Mutations in a minibinder against Pseudomonas acyl carrier protein

The target was acyl carrier protein from Pseudomonas.

Target sequence: MDNEALRNKLNVMIAEQLGISEQEVSRGYGGYGHTLENLGADEYDIISLLMALSGEFGISISDEDAQTLDTPKAIYEYILKQTKG

Starting binder sequence: SSERDRSERDFYLRVIETLAERANSEKAVEVLFRALEELGRVVYNELDRERLSELADALLEAEIAIASGRDVSAPRDRVKTLVSELVRAIRAQ

The predicted pose of the binder on its target:
């Protein structure tokens, strides 16, 4: 899967989990004003998203790493690192 | 692969450990059910699968109590106990 396809897949997953549009998720790649919390995620939304990511990509997400996954960009970079090395 | 299954399993175990005490919340119970579903894909041991079934039963009791406005203390305590037993059993392997 190339990087654009991965990014699009992650946008779909995040949008579905948070109940927002993919366009709203895409703004999250822009930084501070687009955290998952600012996009409307509560604690349970985030846990559910991380479980979906874990199942889709076959990875474990440590509590320490989970704390860093606060934007769609951070999630994308993390998955890329975990799946492509 | 079994390494990926083990990695996913370990994460789902941490989720249920964290949320077990919140089995008096509709949202937490929903997330716990999802975690059990994911564990069911990556847990193969027959005894552990039986533990998953018992935990699902306890979560259902908690869900019914929440929806009915009844005391959830007993089913939540069962969820906490069953989660502890399942996590301990899997991690001992």
């Amino acid at each position: 899967m190339d990087n654009e396809a991965l990014r699009n897949k992650l946008n779909v997953m995040i949008a579905e989990q948070l109940g927002i549009s993919e366009q709203e998720v895409s703004r999250g790649y822009g930084g501070y004003g687009h955290t998952l919390e600012n996009l409307g995620a509560d604690e349970y939304d985030i846990i559910s998203l991380l479980m979906a990511l874990s199942g889709e990509f076959g990875i474990s997400i440590s509590d320490e790493d989970a704390q860093t996954l606060d934007t769609p960009k951070a999630i994308y970079e993390y998955i890329l690192k975990q799946t492509k090395g | 692969s079994s390494e990926r299954d083990r990695s996913e399993r370990d994460f789902y175990l941490r989720v249920i450990e964290t949320l077990a005490e919140r089995a008096n919340s509709e949202k937490a119970v929903e997330v716990l059910f999802r975690a059990l579903e994911e564990l069911g894909r990556v847990v193969y041991n027959e005894l552990d699968r039986e533990r998953l079934s018992e935990l699902a039963d306890a979560l259902l009791e908690a869900e019914i109590a929440i929806a009915s406005g009844r005391d959830v203390s007993a089913p939540r305590d069962r969820v906490k106990t069953l989660v502890s037993e399942l996590v301990r059993a899997i991690r001992a392997q």

All structures and binding outcomes described here were computed, and none was measured.

In the S1M+R4A+E38N variant, the predicted interaction was strengthened relative to the starting binder. Binder Ala4 still lay against target Gly58 but lacked the arginine's hydrogen bond to the target Phe57 backbone. Binder Asn38 grazed target Met51, and position 1 made no lasting contact. These changes did not readily explain the gain. The variant became the baseline, the best design so far and the parent for further mutations.

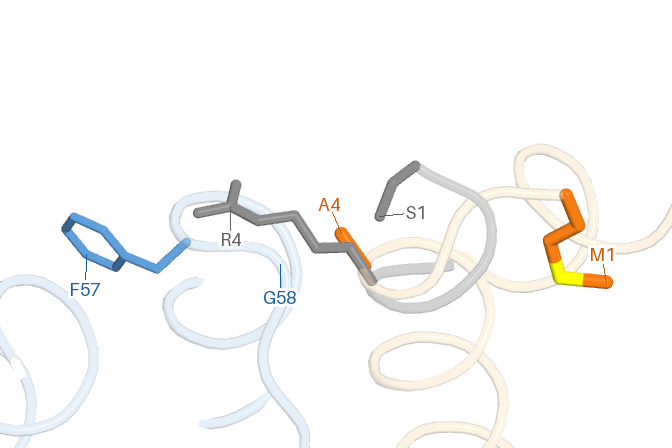
R4A and S1M are shown with target Phe57 and Gly58, with old side chains in gray, new ones in orange and target residues in blue. Only one of the repeated predictions is pictured each time, with dashes for its possible hydrogen bonds; the text goes by what most predictions agree on, which may be fewer bonds.

For E8S+A28L, the computed outcome against the baseline was positive for binding. Binder Glu8 had rested on target Gly55, whereas Ser8 hydrogen-bonded to the target Ser54 backbone. Binder Leu28, like the alanine before it, contacted target Tyr44. This comparison could not separate the mutations, and both entered the baseline.

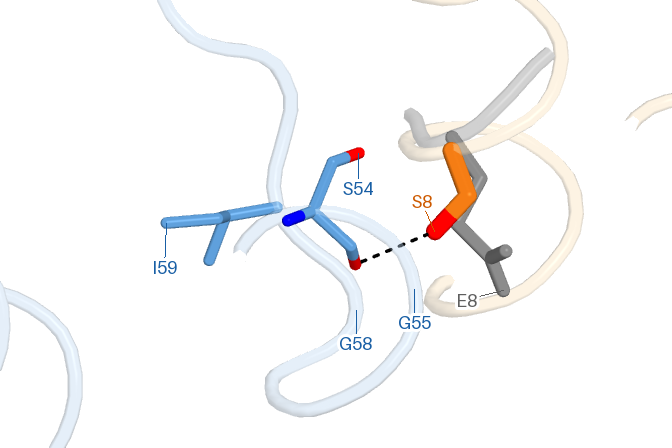
E8S is shown with target Ser54, Gly55, Gly58 and Ile59.

Introducing S7G+S8E+A35V gave much looser predicted binding. In the baseline, these binder positions met target Ile59, Ser54 and Met51, respectively. The variant could not be placed reliably on the target, so its contacts were unknown, and it was discarded.

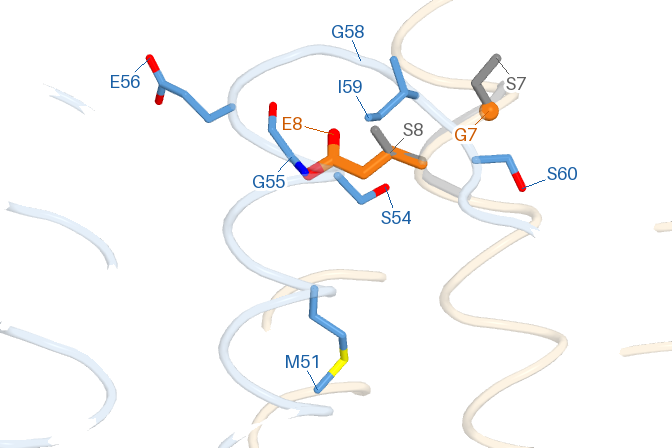
S8E and S7G are overlaid on the baseline pose near target Ser54, Gly58, Ile59 and Ser60.

Carrying S7G+V15S+V31I, the binder was greatly impaired in predicted binding, and the baseline stood. Binder Ser15 only brushed target Ile47 and Met51, which valine had packed against, and binder Ile31 scarcely reached target Tyr44. The binder moved, with Gly7 forming a backbone hydrogen bond to target Asp63. Poorer hydrophobic packing was a plausible cause.

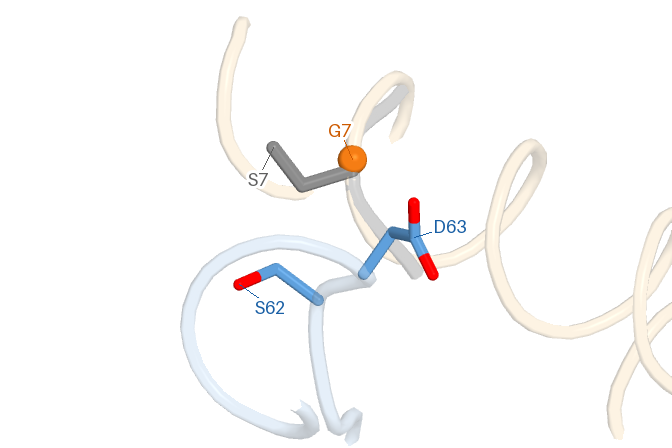
S7G is shown near target Ser62 and Asp63, with the baseline binder overlaid on the variant's pose.

Once A35V+L47D was made, the binder was predicted to grip far more loosely, and neither mutation was kept. Binder Val35 still contacted target Met51, but binder Tyr12 lost its hydrogen bonds to the target backbone at Met51 and Gly55. Binder position 47, in the third helix, had no stable target contact in either form. A charge there may have disturbed the fold, or the valine may have crowded the interface.

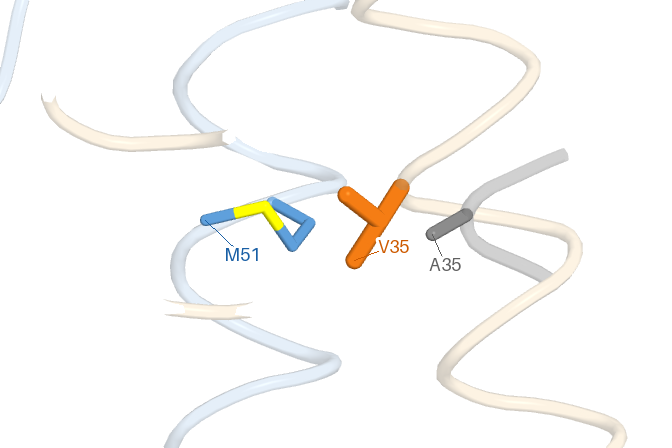
A35V is shown with target Met51.

For D5E+R34E, the predicted binding verdict was strongly unfavorable, and the pair was dropped. Binder position 5 stayed clear of the target, and Glu34 lay against target Met51 as arginine had. The binder nevertheless shifted, losing the Ser8 hydrogen bond. Reversing a positive charge beside an acidic target may have caused repulsion, although R34E was not tested alone.

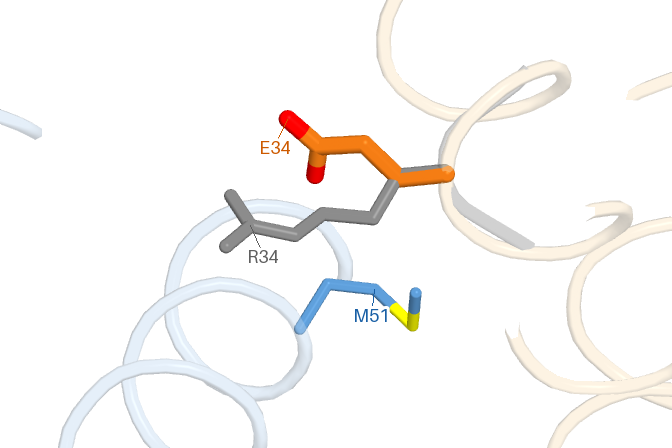
R34E is shown near target Met51, with the baseline binder overlaid on the variant's pose.

In the R22G variant, the modelled interaction was greatly weakened. Arg22, in a binder loop, had formed a salt bridge with target Glu43 and a hydrogen bond with target Tyr44. Glycine made neither, and distant contacts at binder Ala4, Ser7 and Ser8 were lost as the pose changed. The arginine appeared to anchor the binder's orientation and was retained.

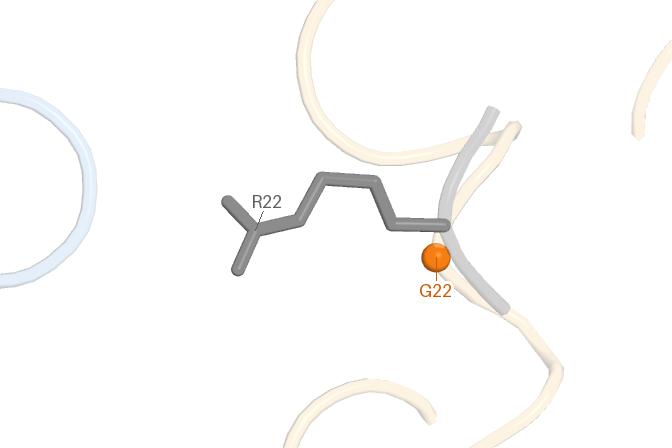
R22G is shown with the baseline binder overlaid on the variant's pose.

For A4N+S7V+K27F, the computed outcome was strongly negative for binding, leaving the baseline unchanged. Binder Ala4 and Ser7 had sat against target Gly58 and Ile59, while binder Lys27 lay on target Tyr44 and paired with target Asp45. Phenylalanine cannot form that salt bridge, but no dependable structure of the complex emerged to show which mutation mattered.

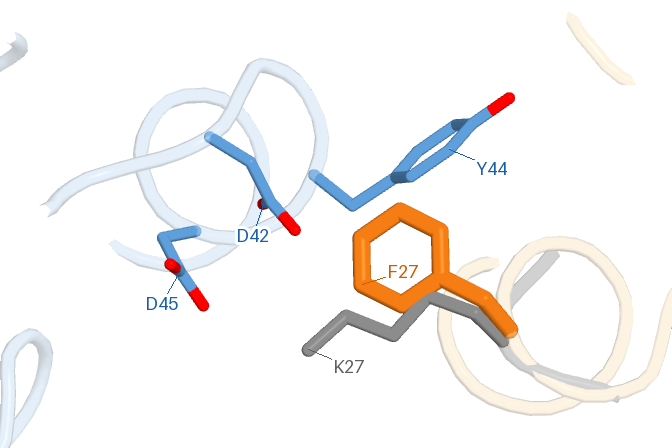
K27F is overlaid on the baseline pose near target Asp42, Tyr44 and Asp45.

Introducing R14E+R22Q+A35P led to far looser predicted binding, with no trustworthy placement, and the variant was set aside. Binder Arg14 had hydrogen-bonded to target Ser60 and the target Ile61 backbone. The mutations reversed its charge, removed the charge paired with target Glu43, and put a helix-disrupting proline where alanine had met target Met51. Any of these could have contributed.

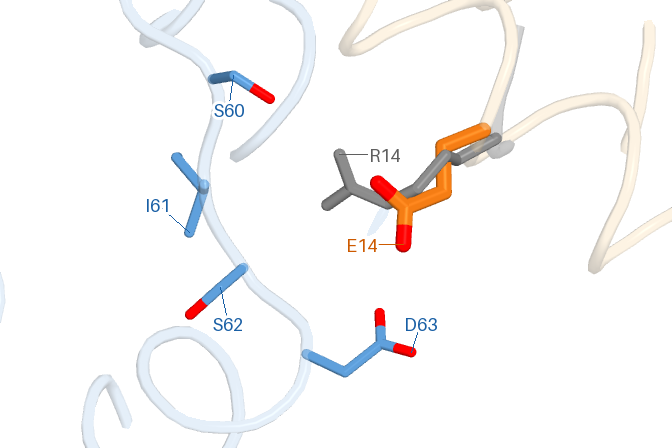
R14E is overlaid on the baseline pose near target Ser60, Ile61, Ser62 and Asp63.

Carrying S8E alone, the binder was severely impaired in predicted binding, so Ser8 stayed. The reversion removed the hydroxyl suited to bonding with the target Ser54 backbone and left the pose uncertain. Because binder Leu28 was still present, the result pointed to serine as the source of the earlier gain from E8S+A28L.

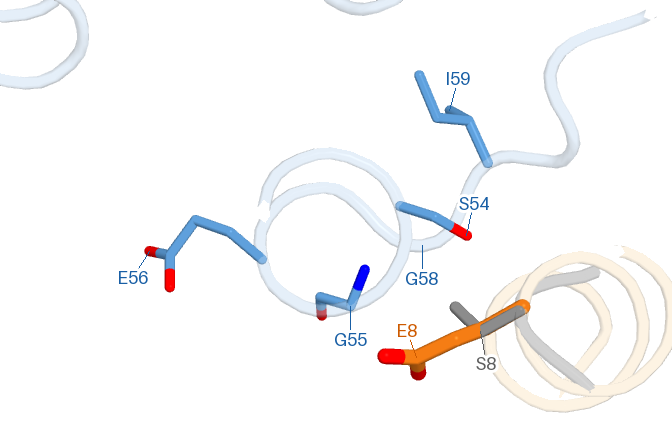
S8E is overlaid on the baseline pose near target Ser54, Gly55, Glu56 and Gly58.

Once L28A was made, the binder was expected to grip more tightly than the baseline. Binder Ala28 kept the contact with target Tyr44, and binder Val31 now reached target Ile47, although binder Tyr12 lost its hydrogen bond to the target Met51 backbone. The smaller side chain probably let the second helix settle closer. This reversion joined the baseline.

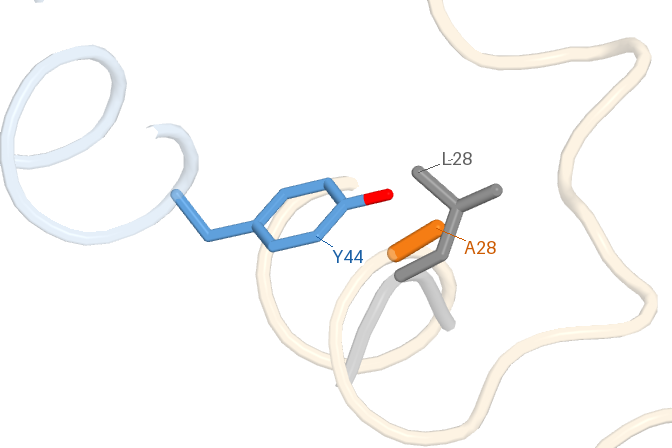
L28A is shown with target Tyr44.

For V15S, the verdict on predicted binding was strongly unfavorable, and valine was kept. Binder Ser15 still met target Met51 but no longer reached target Ile47. The binder moved, gaining a salt bridge from Arg14 to target Asp63 while losing contacts at its own Ala4, Ser7 and Ser8. A small polar side chain seemed a poor cover for this hydrophobic patch.

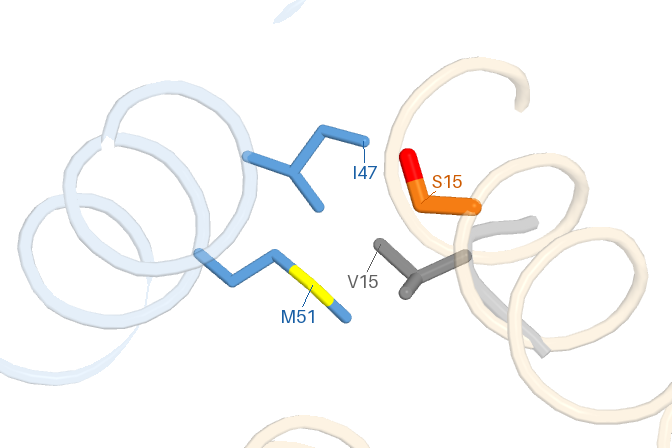
V15S is shown with target Ile47 and Met51.

In the V15K variant, the predicted interaction was greatly weakened, and the baseline stood. No reliable arrangement of the complex was found. Lysine was probably too long and too polar for the space that binder Val15 filled against target Ile47 and Met51, despite the target's overall negative charge.

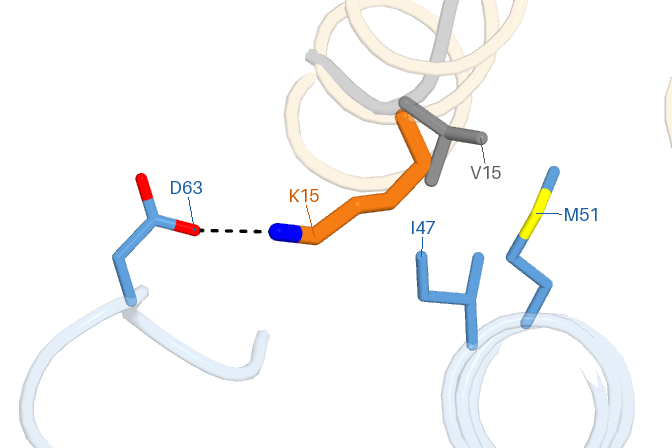
V15K is overlaid on the baseline pose near target Ile47, Met51 and Asp63.

For S8T, the computed outcome was negative for binding, and serine was retained. Binder Thr8 rested against target Ser54 and Gly58 without the hydrogen bond, and binder Val31 lost contact with target Ile47. The added methyl group may have prevented the hydroxyl from lining up with the target backbone.

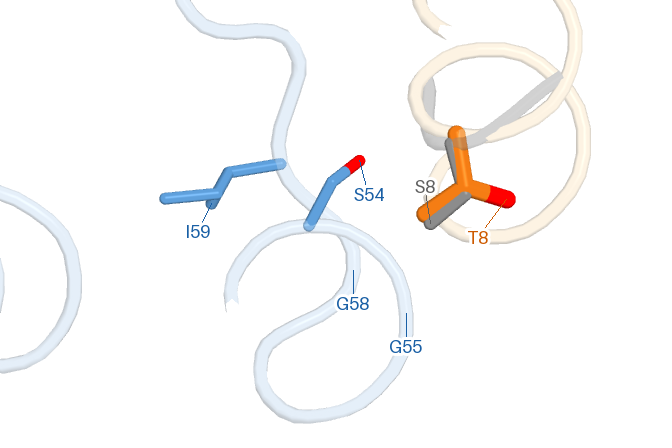
S8T is shown with target Ser54, Gly55, Gly58 and Ile59.

Introducing A28V gave looser predicted binding, so alanine stayed. Binder Val28 still touched target Tyr44, but binder Leu19 and Val31 both parted from target Ile47. Added polar contacts from binder Tyr12 to target Met51 and from binder Arg14 to target Asp63 did not compensate. As with leucine, extra bulk here appeared to hinder neighboring hydrophobic packing.

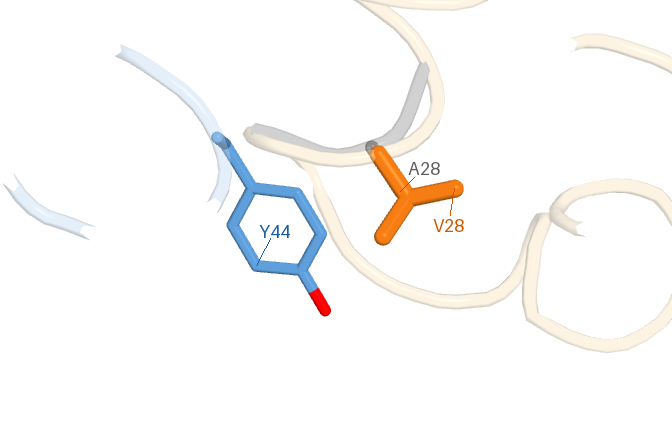
A28V is shown with target Tyr44.

Carrying S8A+R14M+V15T, the binder was greatly impaired in modelled binding, and the variant was discarded. Binder Ala8 could not make the serine's hydrogen bond, and binder Met14 lay against target Asp63 instead of bonding to target Ser60 and Ile61. Binder Thr15 kept contact with target Met51 but lost target Ile47. Every mutation removed an interaction, so none could be singled out.

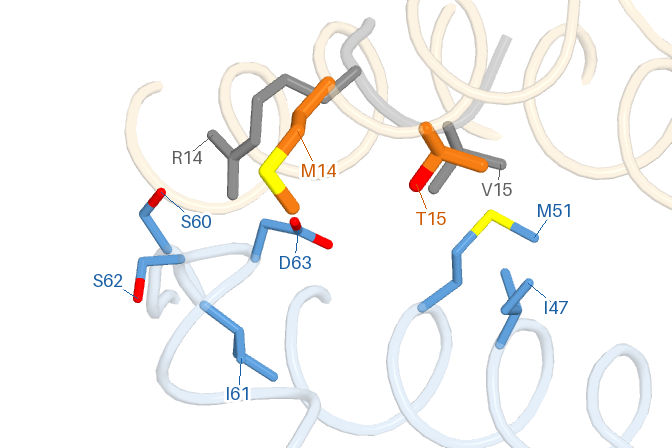
R14M and V15T are shown with target Ile47, Met51, Ser60, Ile61 and Asp63.

Once S8E+L19I was made, the binder was predicted to grip far more loosely, and the baseline was kept. Binder Glu8 touched target Ser54 without hydrogen-bonding, and binder Ile19 only skimmed target Ile47, which leucine had packed against. A salt bridge from binder Lys27 to target Asp45 and a hydrogen bond from binder Arg34 to target Gln17 did not offset this. Since S8E alone had already been damaging, the cost of L19I remained uncertain.

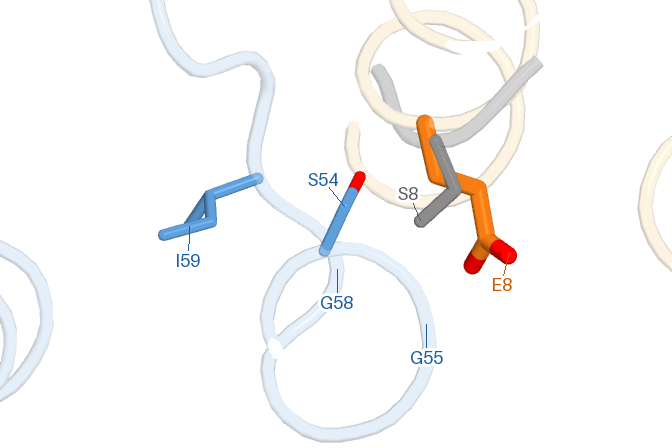
S8E is shown with target Ser54, Gly55, Gly58 and Ile59.

The best design overall was the baseline obtained after L28A. It differed from the starting binder by S1M+R4A+E8S+E38N, was predicted to bind far better, and had a confidently modelled interface.

Final binder sequence: MSEADRSSRDFYLRVIETLAERANSEKAVEVLFRALENLGRVVYNELDRERLSELADALLEAEIAIASGRDVSAPRDRVKTLVSELVRAIRAQ

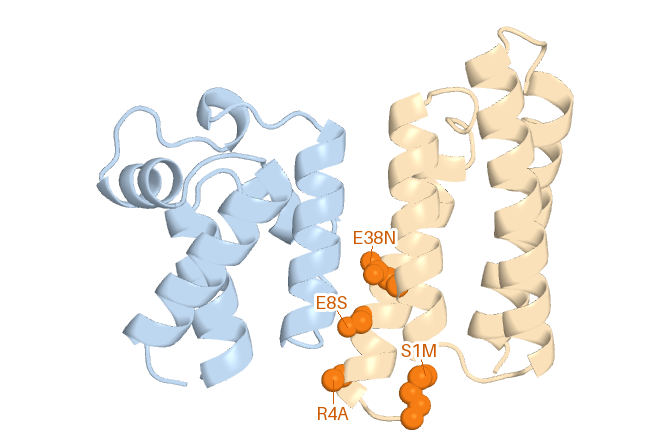
The final complex is shown with the target in pale blue, the binder in pale orange and side chains that differ from the start as orange spheres.

The predictions favored a binder that covered the target's hydrophobic surface at Tyr44, Ile47, Leu50 and Met51. Binder Phe11 and Tyr12 supplied aromatic packing, though neither was varied, and binder Val15, Leu19 and Val31 gathered around target Ile47. Small side chains did best at binder position 28, with alanine against target Tyr44, and at binder position 8, with serine bonding to the target Ser54 backbone. Around this center, the predictions favored binder Arg22 paired with target Glu43. Keeping binder Arg14, Lys27 and Arg34 positively charged and binder Ala35 small was also consistent with the results, although that evidence came only from combined mutations. The predictions disfavored polar or charged residues at binder position 15, extra bulk at 28, glutamate or threonine at 8, and removal of the Arg22 side chain.